# Shaping a minibinder interface against a UPF0125 protein

The starting design is a 94-residue minibinder with four helices, set against the UPF0125 protein SAMN05421721_10450 from Gammaproteobacteria. Nothing here was measured: every structure and outcome is a computed prediction.

Target sequence: MHIEIAYSGPRGQAWIQVEVPEGTTAAEAIHRSGLLERFPEMDLTTQKIGIFGRFCQPDHPVQEGDRVEIYHPARAVDEDEDDEEDD

Starting design: SNMLTNKQLGTIIAMNLVNAVIGDKPTKDEEKEYLEIAKKQKISEDFLDAFEDYIDEGIVDQKKIGKSDPKKEKKLKRIKKRMLRRFRKIIKKQ

Structure prediction before any mutation:
Amino acid sequence: MHIEIAYSGPRGQAWIQVEVPEGTTAAEAIHRSGLLERFPEMDLTTQKIGIFGRFCQPDHPVQEGDRVEIYHPARAVDEDEDDEEDD
Amino acid sequence: SNMLTNKQLGTIIAMNLVNAVIGDKPTKDEEKEYLEIAKKQKISEDFLDAFEDYIDEGIVDQKKIGKSDPKKEKKLKRIKKRMLRRFRKIIKKQ
Repeated sequence: MHIEIAYSGPRGQAWIQVEVPEGTTAAEAIHRSGLLERFPEMDLTTQKIGIFGRFCQPDHPVQEGDRVEIYHPARAVDEDEDDEEDD
Repeated sequence: SNMLTNKQLGTIIAMNLVNAVIGDKPTKDEEKEYLEIAKKQKISEDFLDAFEDYIDEGIVDQKKIGKSDPKKEKKLKRIKKRMLRRFRKIIKKQ
């Protein structure tokens, strides 16, 4: 089946198409894509992933035409909310 | 190649900001990083359109699945407006 994987990080960005067997998980698809080798700073134990803008678990099965998205890692210390502006 | 189109880049940047907001994560450092990326690449109206469209679609998608949150929607609209203003300044300086 055919999926896309999108990544934006400190070393650069990627948006690739990947063919994976049916039943492949999001994390497995990312590993098969070669992005971890291309971007060694990626670490799926610390980075959240999602499909079409919704968080998913790494073991979530992907479907035909999905776009798997790899998000920036959470900052370890963040006490601030970014919401100071109203109308 | 490894170089994204303006549409792809605008979409990826919007994607990361939307998911940071939905996941209750800070966006301040990411916004700065995306401005630096935009400065390094010659961005255009295609970039702005893709960025805006993705955020707007993300808001619509949350409503469709019954997961809309007015506080997060308001925050996304604020970030969208702020980032578009800053990206437009970058385009003027090119």

Binder helix 1 lies across the target's strands. Its Q8, T11 and I12 gather around target W15, while M15 and N19, further along the helix, meet target Y71. Binder helices 2 and 3 add hydrogen bonds, and basic residues of helix 4 face the target's acidic tail.

Each design below changes the best binder so far, called the parent. Changes always refer to binder residues, and target residues are marked as such.

## Polar contacts and the acidic tail

The first design combines E30Y+Y54D. In the parent, E30 in helix 2 rests against target H72, and Y54 in helix 3 forms a hydrogen bond with target E69. The result is a poorer predicted binder, with no reliable placement on the target. Aspartate would put a negative charge where tyrosine donated a hydrogen bond to an acid, a plausible cost, although E30Y may also contribute.

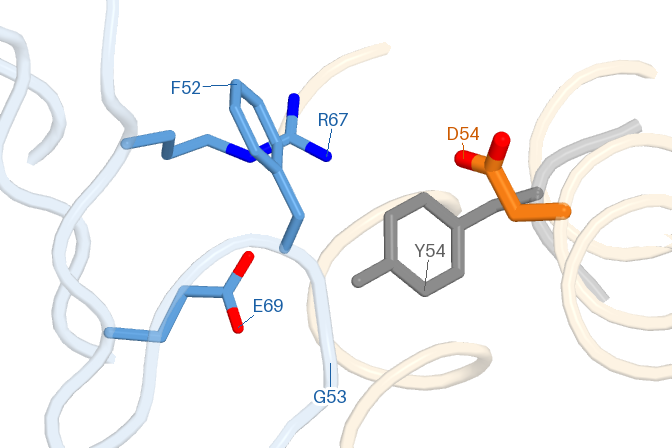
Y54D near target F52, G53, R67 and E69, with the old side chain in gray, the new one in orange and target residues in blue. Each close-up shows one of several predicted models, with close polar atoms joined by dashes; the discussion ignores those that don't recur across predictions.

T11M+Y54D pairs the same replacement of Y54 with a change at T11, which touches target W15. The modelled interface deteriorates, and the binder's position is again uncertain. Suspicion falls on the shared Y54D, but neither design tests it alone.

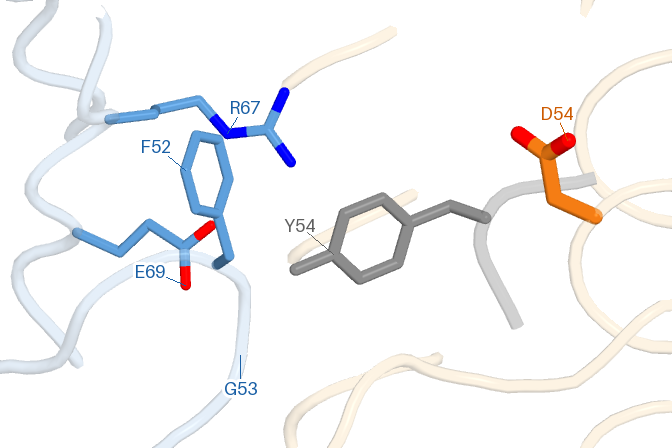
Y54D beside target R67 and E69, with the variant laid onto the parent's pose.

In helix 4, K74R+R82N alters K74, which forms a salt bridge with target D86, and R82, which grazes target E85. Predicted binding is about the same, so the parent stays. Neither new residue holds a steady contact, and binder R78 stops packing against target E85. These tail contacts seem to be worth little, as is common for exposed charges on flexible segments.

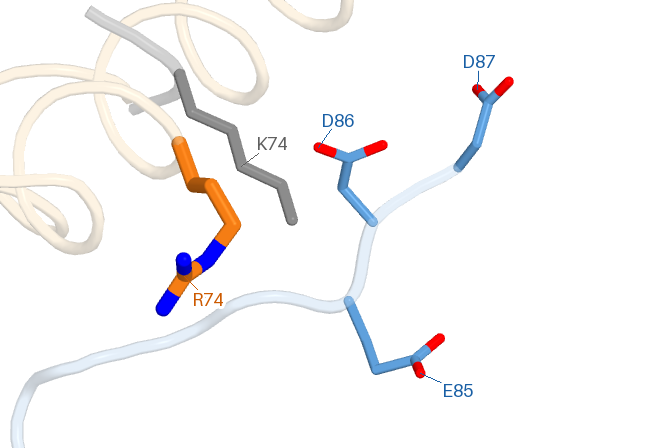
K74R and target E85, D86 and D87.

## Helix 1 and its surroundings

Q8F+N19Q changes two sites along helix 1, where Q8 leans on target W15 and N19 sits against target F55 and Y71. This is a poorer predicted binder. No dependable pose emerges to explain why; both side chains grow, so crowding at either site is one possibility.

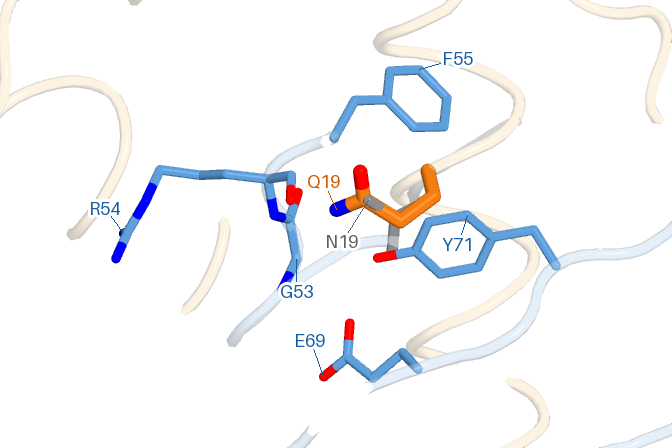
N19Q near target F55, E69 and Y71, with the variant superimposed on the parent's pose.

T11M+I37K+K71L+R78K spans three helices. T11 contacts target W15, while I37 and K71 only brush target Q13 and D83, respectively. Binder R78 lies against target D83 and E85 and pairs with target D86. The modelled interface deteriorates. The binder cannot be placed with confidence, leaving the cause unresolved, and T11M again appears only in company.

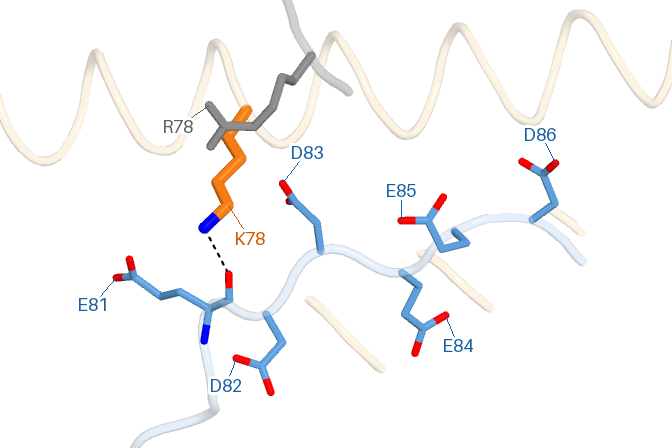
R78K alongside the target's tail from E81 to D86.

Next comes Q8I+P26N. Q8 is a neighbour of target W15, and P26, in the loop after helix 1, touches target R75 and D78. The pair gives a poorer predicted binder without a well-defined pose. Removing proline may loosen the loop, or position 8 may suit glutamine better than a hydrophobic residue. The starting design remains the parent.

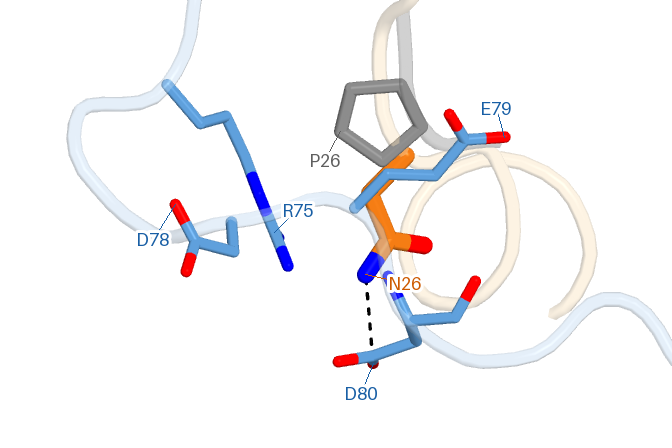
P26N with target R75, D78, E79 and D80.

T11I+G23L replaces the threonine beside target W15 and a glycine at the end of helix 1 that has no stable contact. The modelled interface improves greatly, and this design becomes the parent. I11 stays on target W15, and L23 now reaches target F55. Elsewhere, binder D61 gains a salt bridge with target R54, while P26, E30 and R78 lose their respective contacts with target D78, H72 and E85.

Isoleucine keeps threonine's branched shape but offers the tryptophan ring a wholly nonpolar surface. Leucine favors a helix more than glycine does and supplies a side chain where there was none. Either change, or both, could account for the gain.

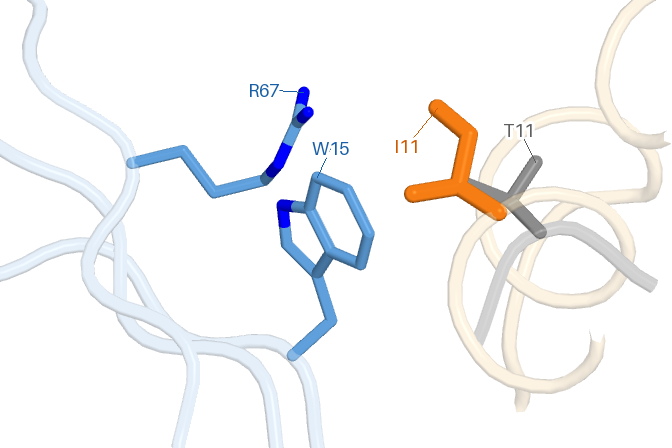
T11I next to target W15 and R67.

On this parent, L4Y+R78N changes L4, a loop residue lying against target Q13 and A14, and R78, now salt-bridged to target E84. It is a far poorer predicted binder, and its placement is too uncertain to interpret. Tyrosine may be too bulky beside the target strand, though the loss of positive charge at position 78 could matter too.

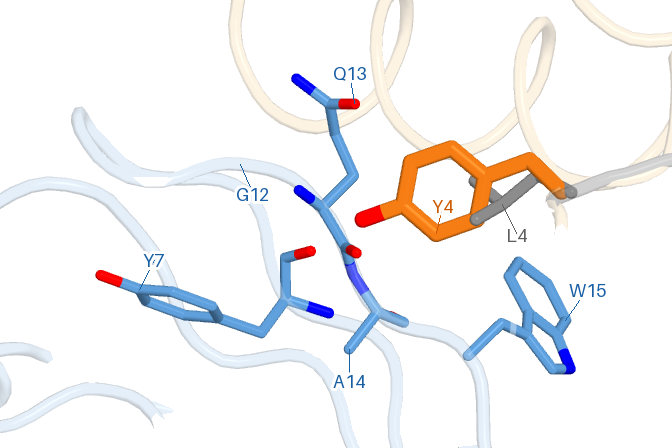
L4Y near target Q13, A14 and W15, with the variant laid onto the parent's pose.

N2D+I12F alters N2, which touches target R38, and I12, which nestles among target A6, S8, Q13 and W15. The modelled interface deteriorates sharply, leaving no trustworthy pose. A rigid phenyl ring may not fit the space that isoleucine fills, but its effect cannot be separated from that of N2D.

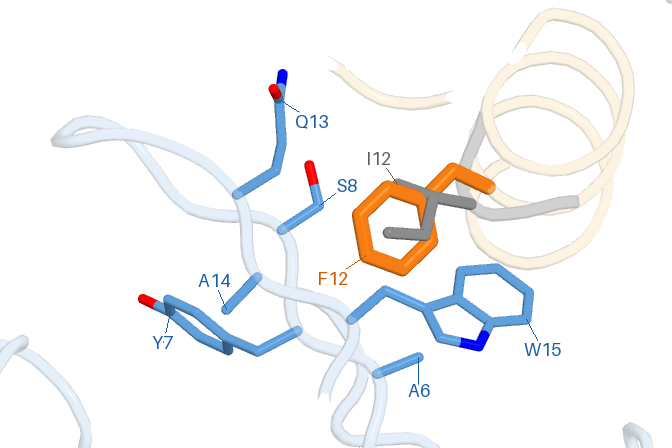
I12F among target A6, S8, Q13 and W15.

## The aromatic patch and neighbouring strands

N19A+I22L concerns two helix 1 residues beside target F55, with N19 also touching target Y71. This design is a far better predicted binder, and both changes are carried forward. A19 and L22 keep the same aromatic partners. Binder N16 trades its contact with target H72 for a hydrogen bond to the backbone of target S8; P26 picks up target A76, and K25 leaves target A74.

A likely reading is that small, helix-favoring alanine lets the helix settle against the rings without burying a polar amide. Leucine may also fit target F55 more comfortably than isoleucine, so the credit belongs to the pair.

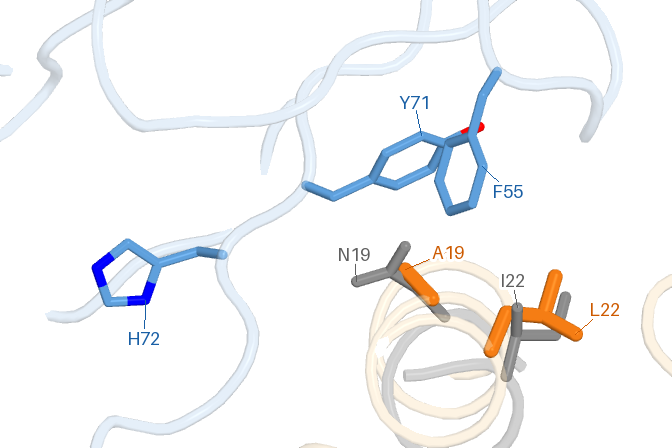
N19A+I22L facing target F55, Y71 and H72.

In helix 2, D29E+Y34T changes D29, which has no lasting contact, and Y34, which by now only skims target S8. The modelled interface is essentially as good as before, and the parent is retained. E29 just reaches target R75, T34 has no steady partner, and binder N16 regains target H72. Both changed positions appear peripheral in this parent.

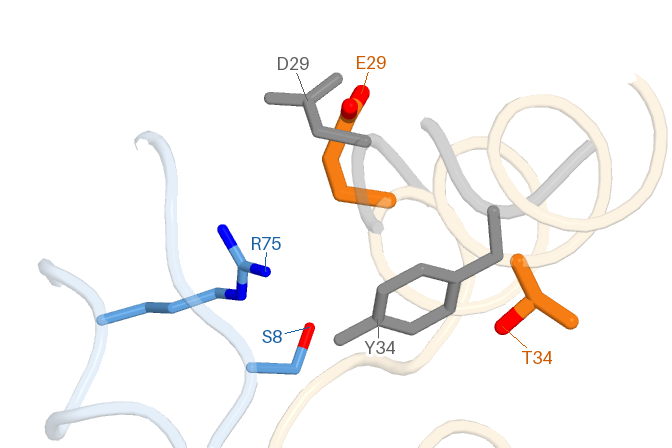
D29E+Y34T with target S8 and R75.

I11V+L23F+K74E+R82L revisits I11, on target W15, and L23, on target K48 and F55. In helix 4, K74 has no regular partner and R82 lightly touches target E85. The modelled interface deteriorates markedly. V11 and F23 keep the same neighbours, E74 and L82 make no steady contact, and binder P26 loses target A76.

These contacts do little to explain so large a drop. Valine may cover less of the tryptophan, phenylalanine may fit awkwardly, or a less positive helix 4 may suit the acidic target poorly.

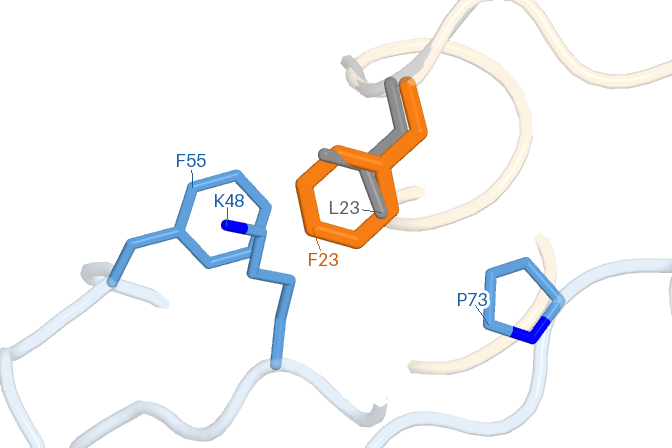
L23F near target K48, F55 and P73, with the parent laid onto the new pose.

I11F+I12S+M15S+R82K centres on the middle of helix 1. I11 meets target W15; I12 meets target A6, S8, Q13 and W15; and M15 spans target A6, Y7, E69 and Y71. R82 has only its glancing contact with target E85. The outcome is a far poorer predicted binder. F11 remains on target W15, but S12 merely brushes target Y7, S8 and W15, and S15 retains only target Y71. K82 grazes target D83.

The serines are the likeliest cause, though neither is tested alone. Small polar side chains cannot fill the space that isoleucine and methionine occupy against the strands.

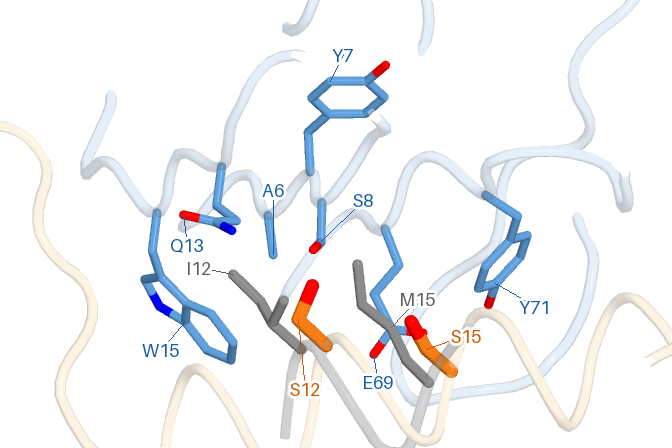
I12S+M15S over target A6, Y7, S8, Q13, W15, E69 and Y71.

## The loops flanking helix 1

L4V+L23Q+D24G+E30L acts at both ends of the helix. L4 contacts target Q13 and W15, L23 contacts target K48 and F55, and D24 sits near the like charge of target E81. E30 lies against target P73 and A74, hydrogen bonding to the latter's backbone. The modelled interface improves, making this the new parent.

V4 rests on target Q13 and A14, Q23 keeps leucine's partners, G24 has no steady contact, and L30 meets target H72. Binder L9 and K25 gain target Q13 and A74, respectively. In exchange, I12 loses target A6, M15 loses target Y7, and N16 gives up its bond to target S8. Relief of charge repulsion at position 24 is a plausible contributor, as is a more compact residue at position 4, but no single change can be credited.

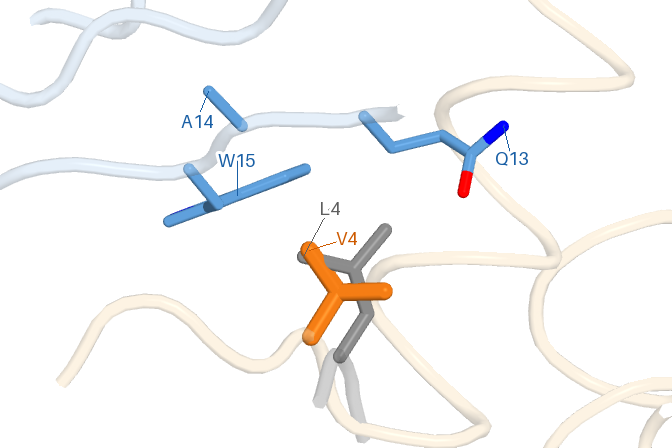
L4V beside target Q13, A14 and W15.

K25L+L30Y replaces K25, against target A74, and L30, against target H72. It is neither a better nor a poorer predicted binder, and the parent stands. Both new residues keep those partners, and binder N2 comes to rest on target R38. The two sites seem tolerant of quite different side chains.

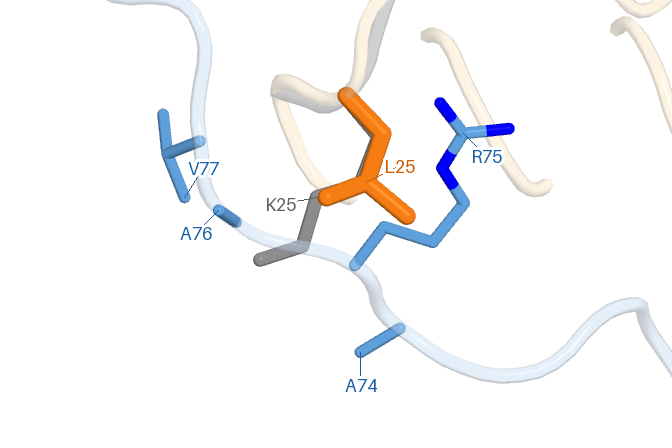
K25L along target A74, R75, A76 and V77.

N2W+K75A changes two residues with faint contacts, N2 to target Q13 and R38, and K75 to target D82. Predicted binding holds about level, so neither change is kept. W2 spreads over target A14, I16 and R38, while A75 has no consistent partner. Extra contact at a probably mobile chain end need not bring a net gain.

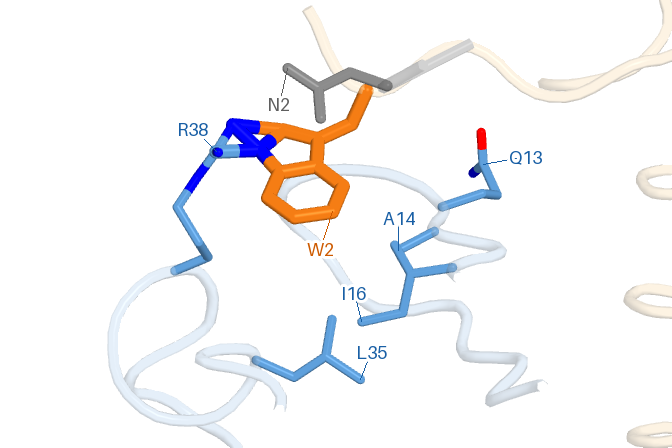
N2W with target Q13, A14, I16, L35 and R38.

A19V+Q23I+P26I+L30F alters A19, on target F55 and Y71; Q23, on target K48 and F55; P26, on target E81; and L30, on target H72. A poorer predicted binder results. V19 and I23 retain their neighbours, I26 scarcely reaches target E81, and F30 shifts to target A74. Binder L22 and D61 no longer pack against target F55 and R54, respectively. Added bulk at position 19 may lift the helix from the aromatic patch, although the other changes could share the blame.

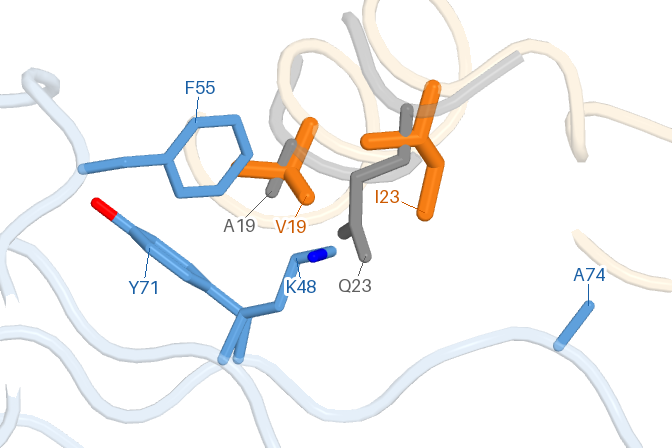
A19V+Q23I near target K48, F55, Y71 and A74.

## The interface as a whole

The best design is the one produced by L4V+L23Q+D24G+E30L. Relative to the start it carries L4V+T11I+N19A+I22L+G23Q+D24G+E30L, and it is a far better predicted binder, with a confidently modelled interface.

Final design: SNMVTNKQLGIIIAMNLVAAVLQGKPTKDLEKEYLEIAKKQKISEDFLDAFEDYIDEGIVDQKKIGKSDPKKEKKLKRIKKRMLRRFRKIIKKQ

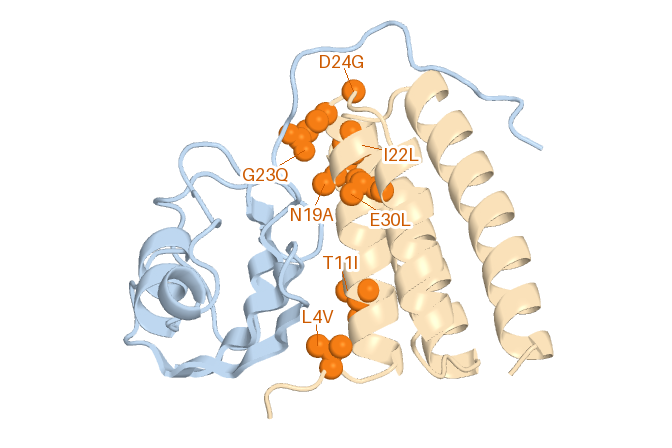
The whole final complex, with the target in pale blue, the binder in pale orange and side chains that differ from the start as orange spheres.

The predictions favor a binder whose helix 1 lays a closely fitted, mostly nonpolar face from target W15 to target F55 and Y71. That means isoleucine at binder positions 11 and 12, methionine at 15, a small alanine at 19 and leucine at 22. Position 23 suits a side chain that reaches target F55, such as leucine or glutamine. Around this core, the favored design has a compact aliphatic residue at position 4 and no negative charge at 24, with Q8 on target W15, Y54 hydrogen bonded to target E69, and D61 paired with target R54.

The predictions disfavor designs with serines at binder positions 12 and 15, aromatic rings at 4 or 12, larger residues at 19, aspartate at 54, or replacements for Q8 or P26. Each of these was tested alongside other changes, so the warnings are inferences. Binder positions 25, 29 and 34 look more forgiving. Individual contacts with the acidic tail shift from design to design and appear to matter less than the fit of helix 1, though keeping helix 4 positively charged remains prudent.